The binder in these rounds covers a face of the CRISPR-associated endoribonuclease Cas2 that is built mostly from β-strands, with a hydrophobic patch bordered by polar and charged residues. It is a nanobody, numbered sequentially along its chain rather than by an antibody scheme. All structures and binding effects here are computed estimates, untested by experiment.

Target: MYIVLVYDVNVKRVDKVRKYLKKHLNWVQNSVLEGKVTKAELRRIKTKIKDIINPEEDSILIYKVRTPQYIERTEIGQTKGNKNKII

Starting binder: QVQLQESGGGLVQPGGSLRLSCAASGDFSGILVVGWYRQAPGHQRELVAVKITERVELYTESVKGRFTISRDNARKMVYLQMNSLKPEDTAVYYCNAYKSLSYLRPGEPYDYWGQGTQVTVSS

Here is the predicted structure of the unmutated complex.
């Protein structure tokens, strides 16, 4: 699948998030990375990000292209999406 | 805070074009993502297009190649150019903006929505 990831993370944690994400995704511009990932890779990215961020202060938006017909926004942290929230 | 107001909806024939506008008022600083969503009667609101910063645009497949999202920061405007309209595009269209958490004041929401503008495509 192809994803576009937007991170909105406090300066205290942003370097750790960015460093980790750059191992898996390509930098596009400030706060934005993208690339092809498997379901397993995406799961690992979500798990690692949850370990780093503070959900009261930080947010991650992930736009996923699962099929040609469909784009989905998922949210991690301080967001009110209609998708999975993460503790 | 940010307030969003859509305009430019209306009745149009199949194959026609419309340009939706979304005027922002208030503090537009720190808006990281802008988008358009739509909701047809009896359906859930669906994502149509997003513009992430200046370089990344994503479209749902049914509008790809026909719709173009754009943003004018100086004028605080978000646009959706809709070409080759189909009856399936009939819906209420909503403007959306995500404000970066680092720009929020205490108690300020990060996700803003307009009230919507109706687009009707019929012969």
């Amino acid at each position: 699948m192809y994803i576009v990831l937007v991170y909105d993370v406090n300066v205290k944690r942003v370097d750790k998030v960015r460093k980790y994400l750059k191992k898996h995704l390509n930098w596009v511009q400030n706060s934005v990375l993208e690339g092809k990932v498997t379901k397993a890779e995406l799961r690992r990215i979500k798990t690692k990000i949850k370990d780093i961020i503070n959900p009261e202060e930080d947010s991650i938006l992930i736009y996923k292209v699962r099929t040609p017909q469909y784009i989905e926004r998922t949210e991690i942290g301080q967001t009110k999406g209609n998708k999975n929230k993460i503790i | 805070q940010v307030q969003l107001q859509e305009s430019g909806g209306g009745l149009v024939q199949p194959g026609g074009s419309l340009r939706l506008s979304c005027a922002a008022s208030g503090d537009f600083s720190g808006i990281l993502v802008v988008g358009w969503y739509r909701q047809a009667p009896g359906h859930q609101r669906e994502l149509v297009a997003v513009k992430i910063t200046e370089r990344v645009e994503l479209y749902t497949e049914s509008v790809k190649g026909r719709f173009t999202i754009s943003r004018d920061n100086a004028r605080k405007m978000v646009y959706l150019q809709m070409n080759s309209l189909k009856p399936e595009d009939t819906a209420v269209y909503y403007c959306n903006a995500y404000k970066s958490l680092s720009y929020l004041r205490p108690g300020e929401p990060y996700d803003y929505w307009g009230q919507g503008t109706q687009v009707t495509v019929s012969s």

At the start, the binder's CDR2 lies over target V4, V6, V28 and Y63, with help from L32 in CDR1. CDR3 gathers around target D8 and forms a salt bridge from D111 to target R73. Each round mutates the best design so far, the parent sequence, and is compared with it.

## Round 1: L58V and L101I

Together, L58V and L101I are predicted to be binding-neutral. In CDR2, the shorter V58 stays against target V4 but trades Y63 for I71. In CDR3, I101 keeps the backbone hydrogen bond to target D8, which needs no particular side chain. The parent sequence stays.

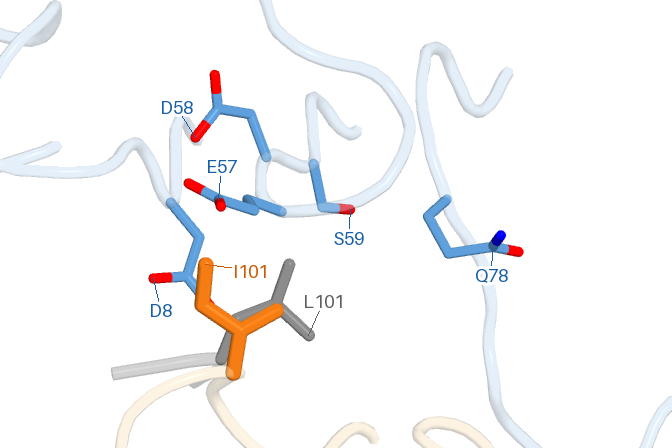
L101I near target D8, E57, D58 and S59, with the old side chain gray, the new one orange and target residues blue. Here and below, any dashes link polar atoms that lie close in one sampled model; the text counts only contacts that most of the models share.

## Round 2: T53S and K99Q

With T53S and K99Q introduced, the predicted affinity holds steady. Serine keeps the hydroxyl at CDR2 position 53 and the hydrogen bond to target Q29, though the packing goes. K99 in CDR3 only grazes target D8, so probably little is lost when Q99 makes no lasting contact. The binder shifts on the target, and neither mutation is kept.

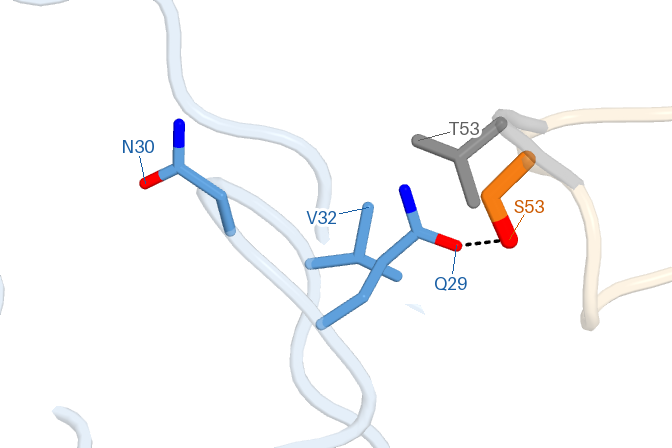
T53S beside target Q29, N30 and V32.

## Round 3: I52V and Y110F

Built from the parent sequence, the I52V/Y110F variant is modeled as neither stronger nor weaker. V52 in CDR2 remains on hydrophobic ground, keeping target V6 and exchanging Y63 for V32. F110 in CDR3 loses the tyrosine's contacts with target T79 and K80, which suggests they contribute little here. Both mutations are dropped.

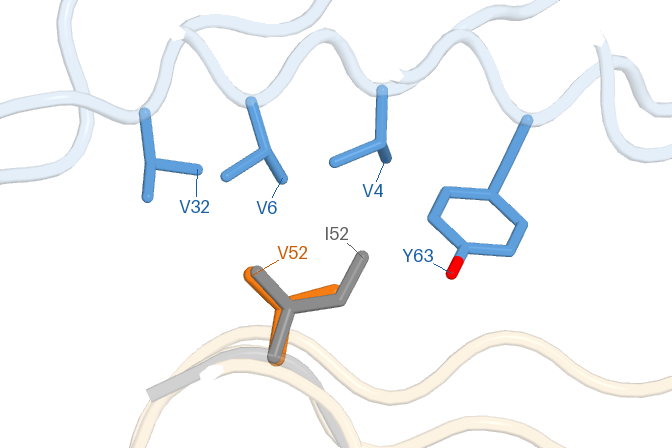
I52V among target V4, V6, V32 and Y63.

## Round 4: L32F and Y98L

With L32F and Y98L in place, the binder is predicted to underperform the parent sequence, and the pair is discarded. In the parent, L32 touches target V6, while Y98 in CDR3 lies against target D8 and L61 and hydrogen-bonds to D8. The variant has no reliable binding geometry, so we cannot tell whether enlarging one residue or removing the other's phenol ring is responsible.

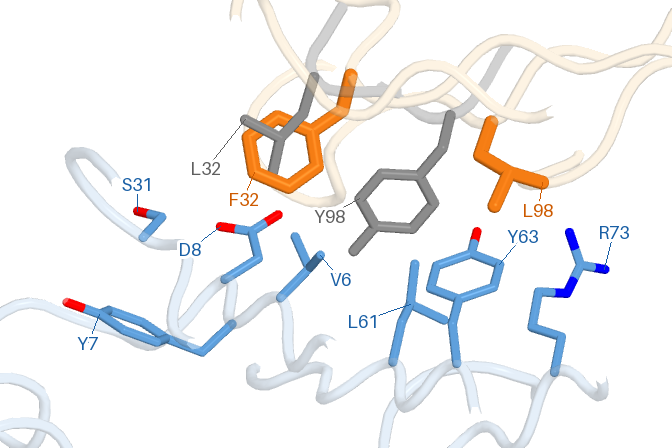
Y98L and L32F near target V6, D8, L61 and Y63.

## Round 5: L101Y

L101Y leaves the computed binding as it is. The tyrosine keeps the backbone bond to target D8, adds a hydrogen bond to the backbone of E56, and moves its packing to E56 and E57. Elsewhere, R55 loses its bond to target V28, and Y98 switches from target D8 to S59. These changes may cancel, and leucine stays.

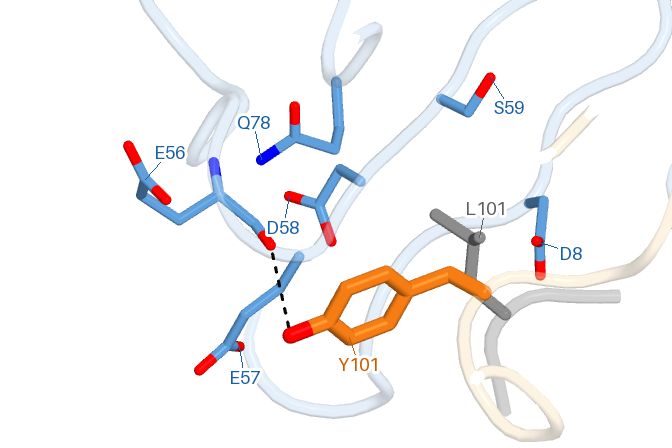
L101Y beside target D8, E56, E57 and D58.

## Round 6: V56D and S100K

In the V56D/S100K variant, the predicted interaction is preserved. D56 in CDR2 gives up valine's contact with target V28 and puts a negative charge near E34. K100 in CDR3 loses serine's hydrogen bond to target D8 and hardly reaches it. Both look unfavorable, though new packing by framework R45 and L47 on target I86 and I71, respectively, may compensate. Neither is carried forward.

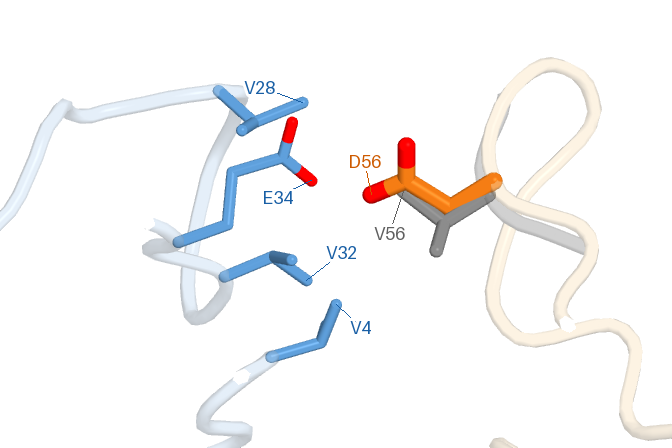
V56D near target V28 and E34.

## Round 7: Y59F and Y110M

Y59F with Y110M is computed to be binding-neutral. Either ring at CDR2 position 59 merely brushes target I71. M110 still rests on target T79 and makes a backbone-to-backbone hydrogen bond with K80 as the binder shifts. Neither hydroxyl seems essential here, and the parent sequence stands.

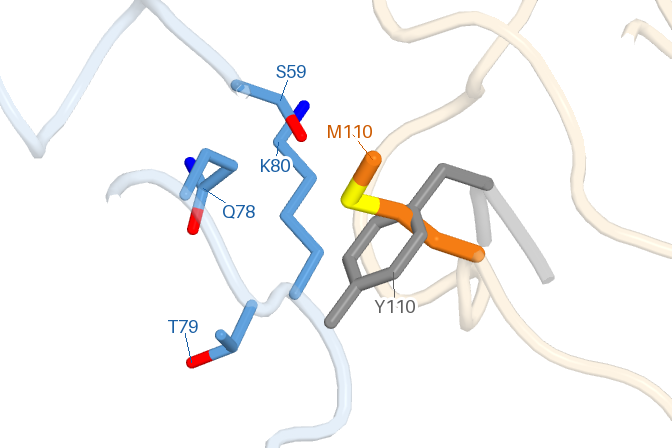
Y110M beside target Q78, T79 and K80.

## Round 8: S100T and Y110F

With S100T and Y110F introduced, the modeled affinity is essentially unchanged. Threonine retains a hydroxyl and with it the hydrogen bond to target D8, while F110 lies on target Q78 and T79. These conservative swaps largely preserve the chemistry, and are not adopted.

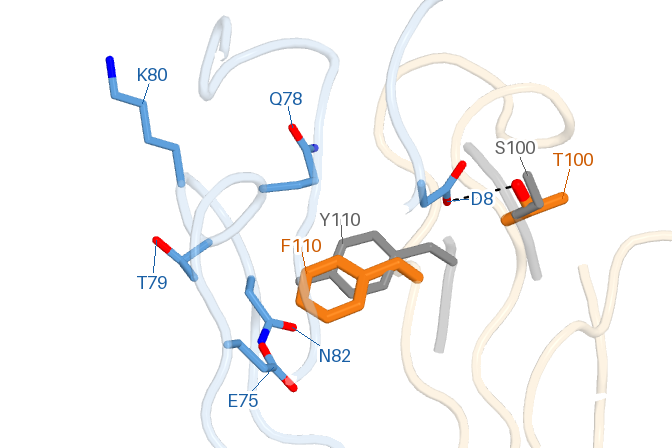
Y110F and S100T near target D8, Q78, T79 and K80.

## Round 9: I52S and Y59K

The I52S/Y59K variant is predicted to bind neither more nor less strongly than the parent sequence. S52 leaves target V6 and Y63 and hydrogen-bonds to Q29, while K59 remains at the fringe of target I71. The binder repositions, bringing framework T60 onto target Q69 and I71, which may offset the lost hydrophobic contact. The parent is retained.

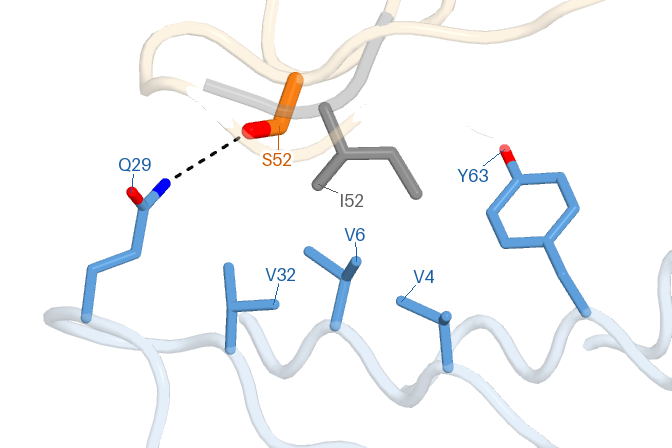
I52S among target V6, Q29 and Y63.

## Round 10: L101I

With L101I alone, the binder appears in the model to match the parent sequence. The backbone bond to target D8 persists, and the side chain meets E57, D58, S59 and Q78. Among such polar neighbors, one greasy isomer probably offers no more than the other. Leucine remains.

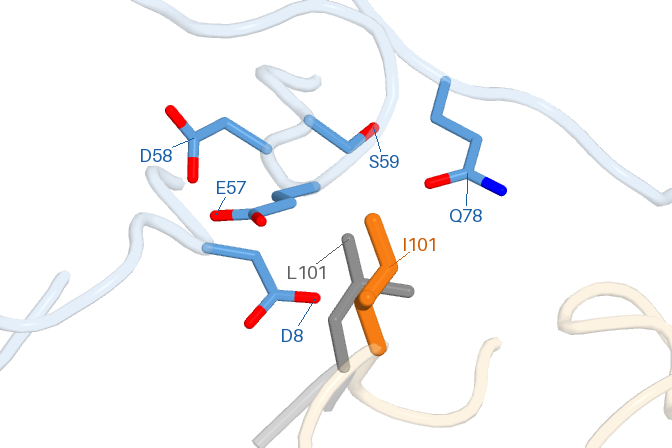
L101I beside target E57, D58, S59 and Q78.

## Round 11: V33Q and I52G

V33Q and I52G together weaken the predicted binding and are set aside. In the parent, V33 in CDR1 lightly touches target L61 and Y63, and I52 covers target V6 and Y63. No dependable complex emerges for the variant. A polar group beside this patch could be costly, as could glycine's missing side chain and flexibility, but the effects cannot be separated.

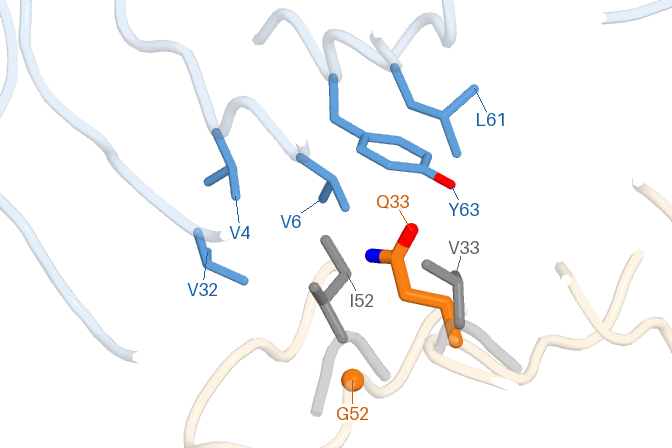
I52G and V33Q, laid onto the earlier design's pose, near target V6, L61 and Y63.

## Round 12: Y98Q and Y110T

In the Y98Q/Y110T variant, the computed interaction is weakened, so the parent sequence stays. The mutations remove the rings that lie on target D8 and L61 and on T79 and K80, and the binder's placement becomes uncertain. Position 110 has tolerated other substitutions, whereas both variants lacking Y98 fare worse. That points to Y98 without isolating it.

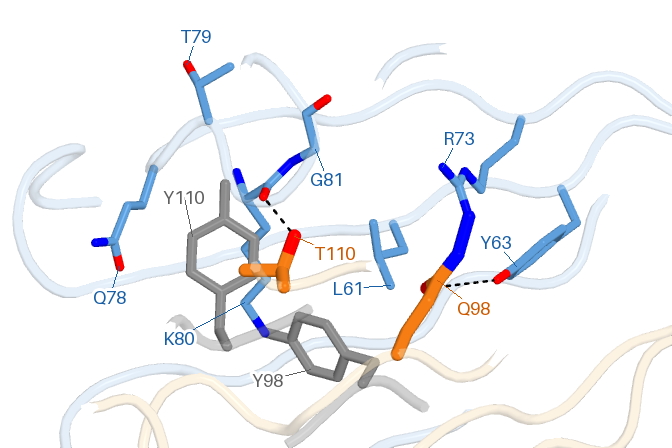
Y110T and Y98Q near target L61, R73, T79 and K80.

## Round 13: R55W and Y110T

R55W plus Y110T is expected to be binding-neutral. W55 in CDR2 still lies against target Q29 but loses the hydrogen bonds to V28 and Q29, and T110 keeps contact with target K80. Neither is kept, but the tolerance of T110 here adds to the suspicion of Y98Q in round 12.

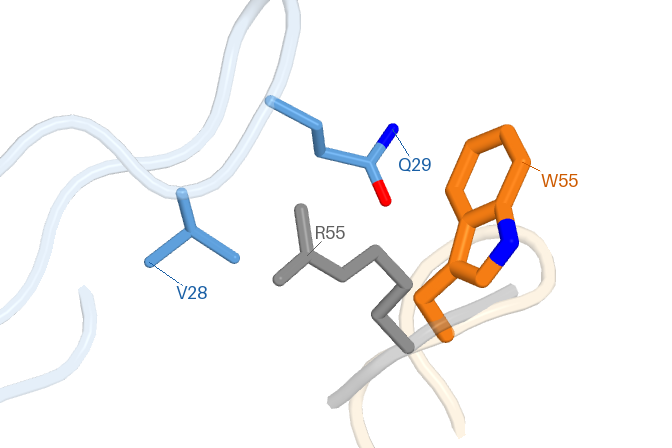
R55W beside target V28 and Q29.

## Round 14: T53L and L101A

With T53L and L101A introduced, the predicted affinity rises, and this variant becomes the parent sequence. L53 loses the hydrogen bond to target Q29 and only skims Q29, N30 and V32. A101 sheds its packing but keeps the backbone bond to target D8. Mostly contacts are lost, so they do not explain the gain, and neither mutation can be credited alone.

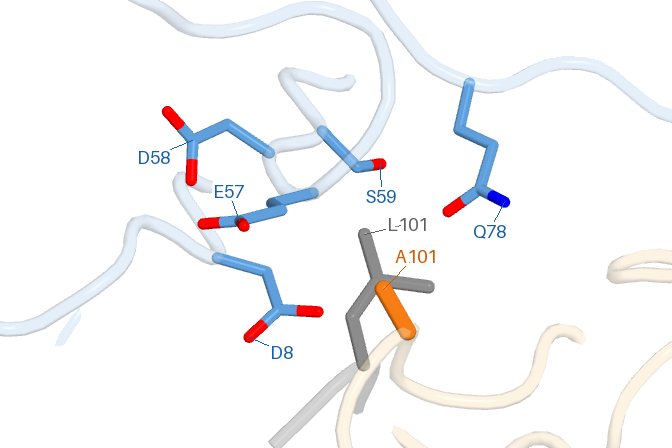
L101A near target D8, E57, D58 and S59.

## Round 15: V56Y and A101K

Built from the new parent sequence, the V56Y/A101K variant is modeled as the stronger binder. V56 touches only target V28 and Q29, whereas Y56 also covers V4 and V32 and hydrogen-bonds to E34. K101 reaches into the target's acidic loop, lying along E57 and D58 and hydrogen-bonding to S59 and the backbones of P55, D58 and Q78.

Both plausibly suit their sites: tyrosine spans a hydrophobic patch with a polar edge, and lysine brings positive charge to an oxygen-rich region. Their separate contributions are unknown, and both are carried forward.

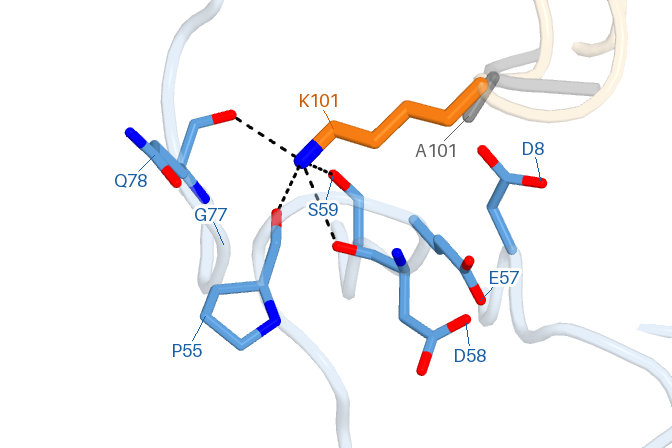
A101K among target P55, E57, D58, S59 and Q78.

## Round 16: L32F

With L32F in place, the binder is predicted to outbind the parent sequence, and replaces it. F32 touches target V6 and D8, just as leucine does in the parent, so the larger ring may simply fill the space better. Y110 also gains a hydrogen bond to the backbone of target T79. This result makes Y98L the likelier cause of the loss in round 4, although the background differs.

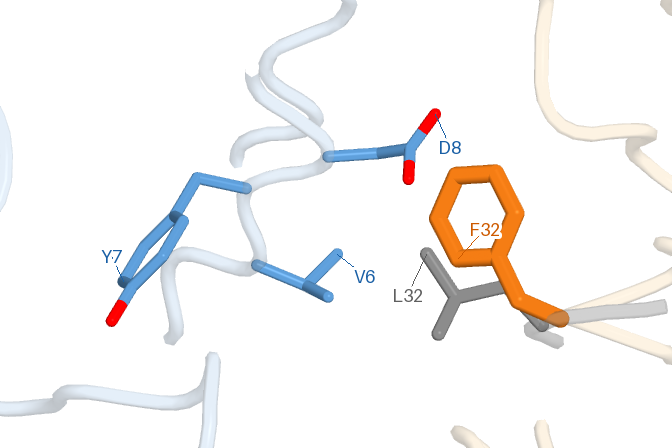
L32F against target V6, Y7 and D8.

## Round 17: S100R and L104R

S100R and L104R greatly weaken the predicted binding and are rejected. R100 replaces serine's hydrogen bond to target D8 with a salt bridge, while CDR3 position 104 has no persistent target contact before or after. Elsewhere, T60 and N96 lose hydrogen bonds to target Q69 and R73, respectively. An attractive charge pair does not guarantee a better interface.

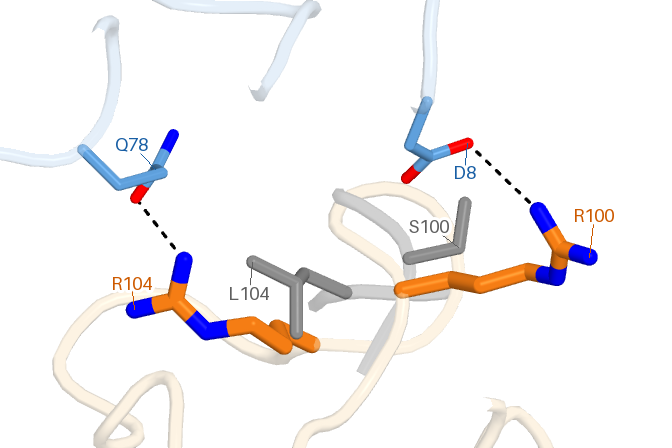
S100R and L104R, shown with target D8 and Q78.

## Round 18: L53T and L104R

In the L53T/L104R variant, the computed interaction is much weakened, and the parent sequence stands. T53 regains its hydrogen bond to target Q29, and R104 again makes no lasting contact. Y110 loses its hold on target E75, T79 and N82. L104R is common to both large losses and may disturb the shape of CDR3, but it is never tried alone.

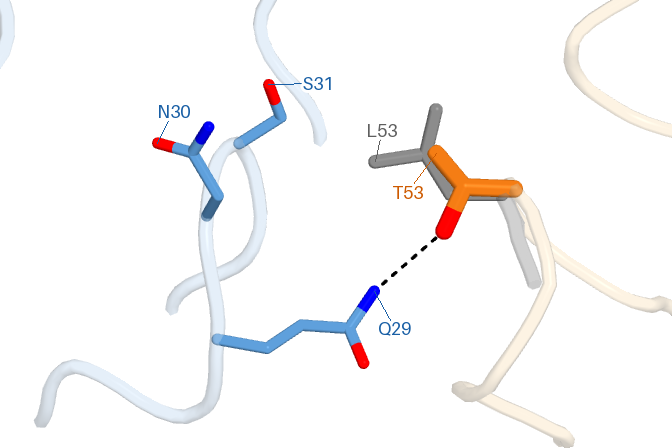
L53T beside target Q29, N30 and S31.

## What the predictions favor

The best design is that of round 16, which differs from the start by L32F, T53L, V56Y and L101K. It is predicted to bind far better than the starting nanobody, with moderate confidence in the modeled interface.

Final binder: QVQLQESGGGLVQPGGSLRLSCAASGDFSGIFVVGWYRQAPGHQRELVAVKILERYELYTESVKGRFTISRDNARKMVYLQMNSLKPEDTAVYYCNAYKSKSYLRPGEPYDYWGQGTQVTVSS

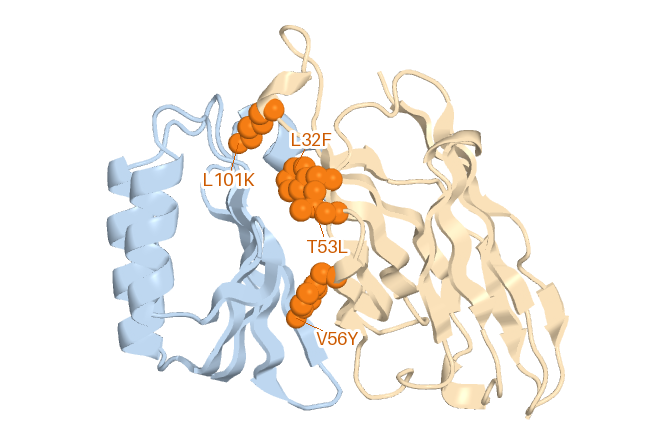
The final complex, with the target pale blue, the binder pale orange and side chains that differ from the start as orange spheres.

On the target's hydrophobic strands, the predictions favor nonpolar and aromatic cover. Binder F32 sits on target V6 and is the only mutation shown to help by itself. Binder L47, V50, I52 and L58 surround target Y63, while Y56 covers target V4, V28 and V32 and bonds to E34. L53 belongs to the favored design, though its role is unclear.

At the polar border, the models favor a long, positive side chain at binder position 101 for the target's P55–D58 loop, and a small hydroxyl residue at 100 for target D8. Binder Y98 lies on target L61 and bonds to E75, while N96 and D111 hold target R73. Y110 bonds to target E75 and T79, although it is replaceable in the starting design.

The changes to avoid, each predicted to be harmful only as part of a pair, are replacing Y98, putting arginine at 104, and combining V33Q with I52G.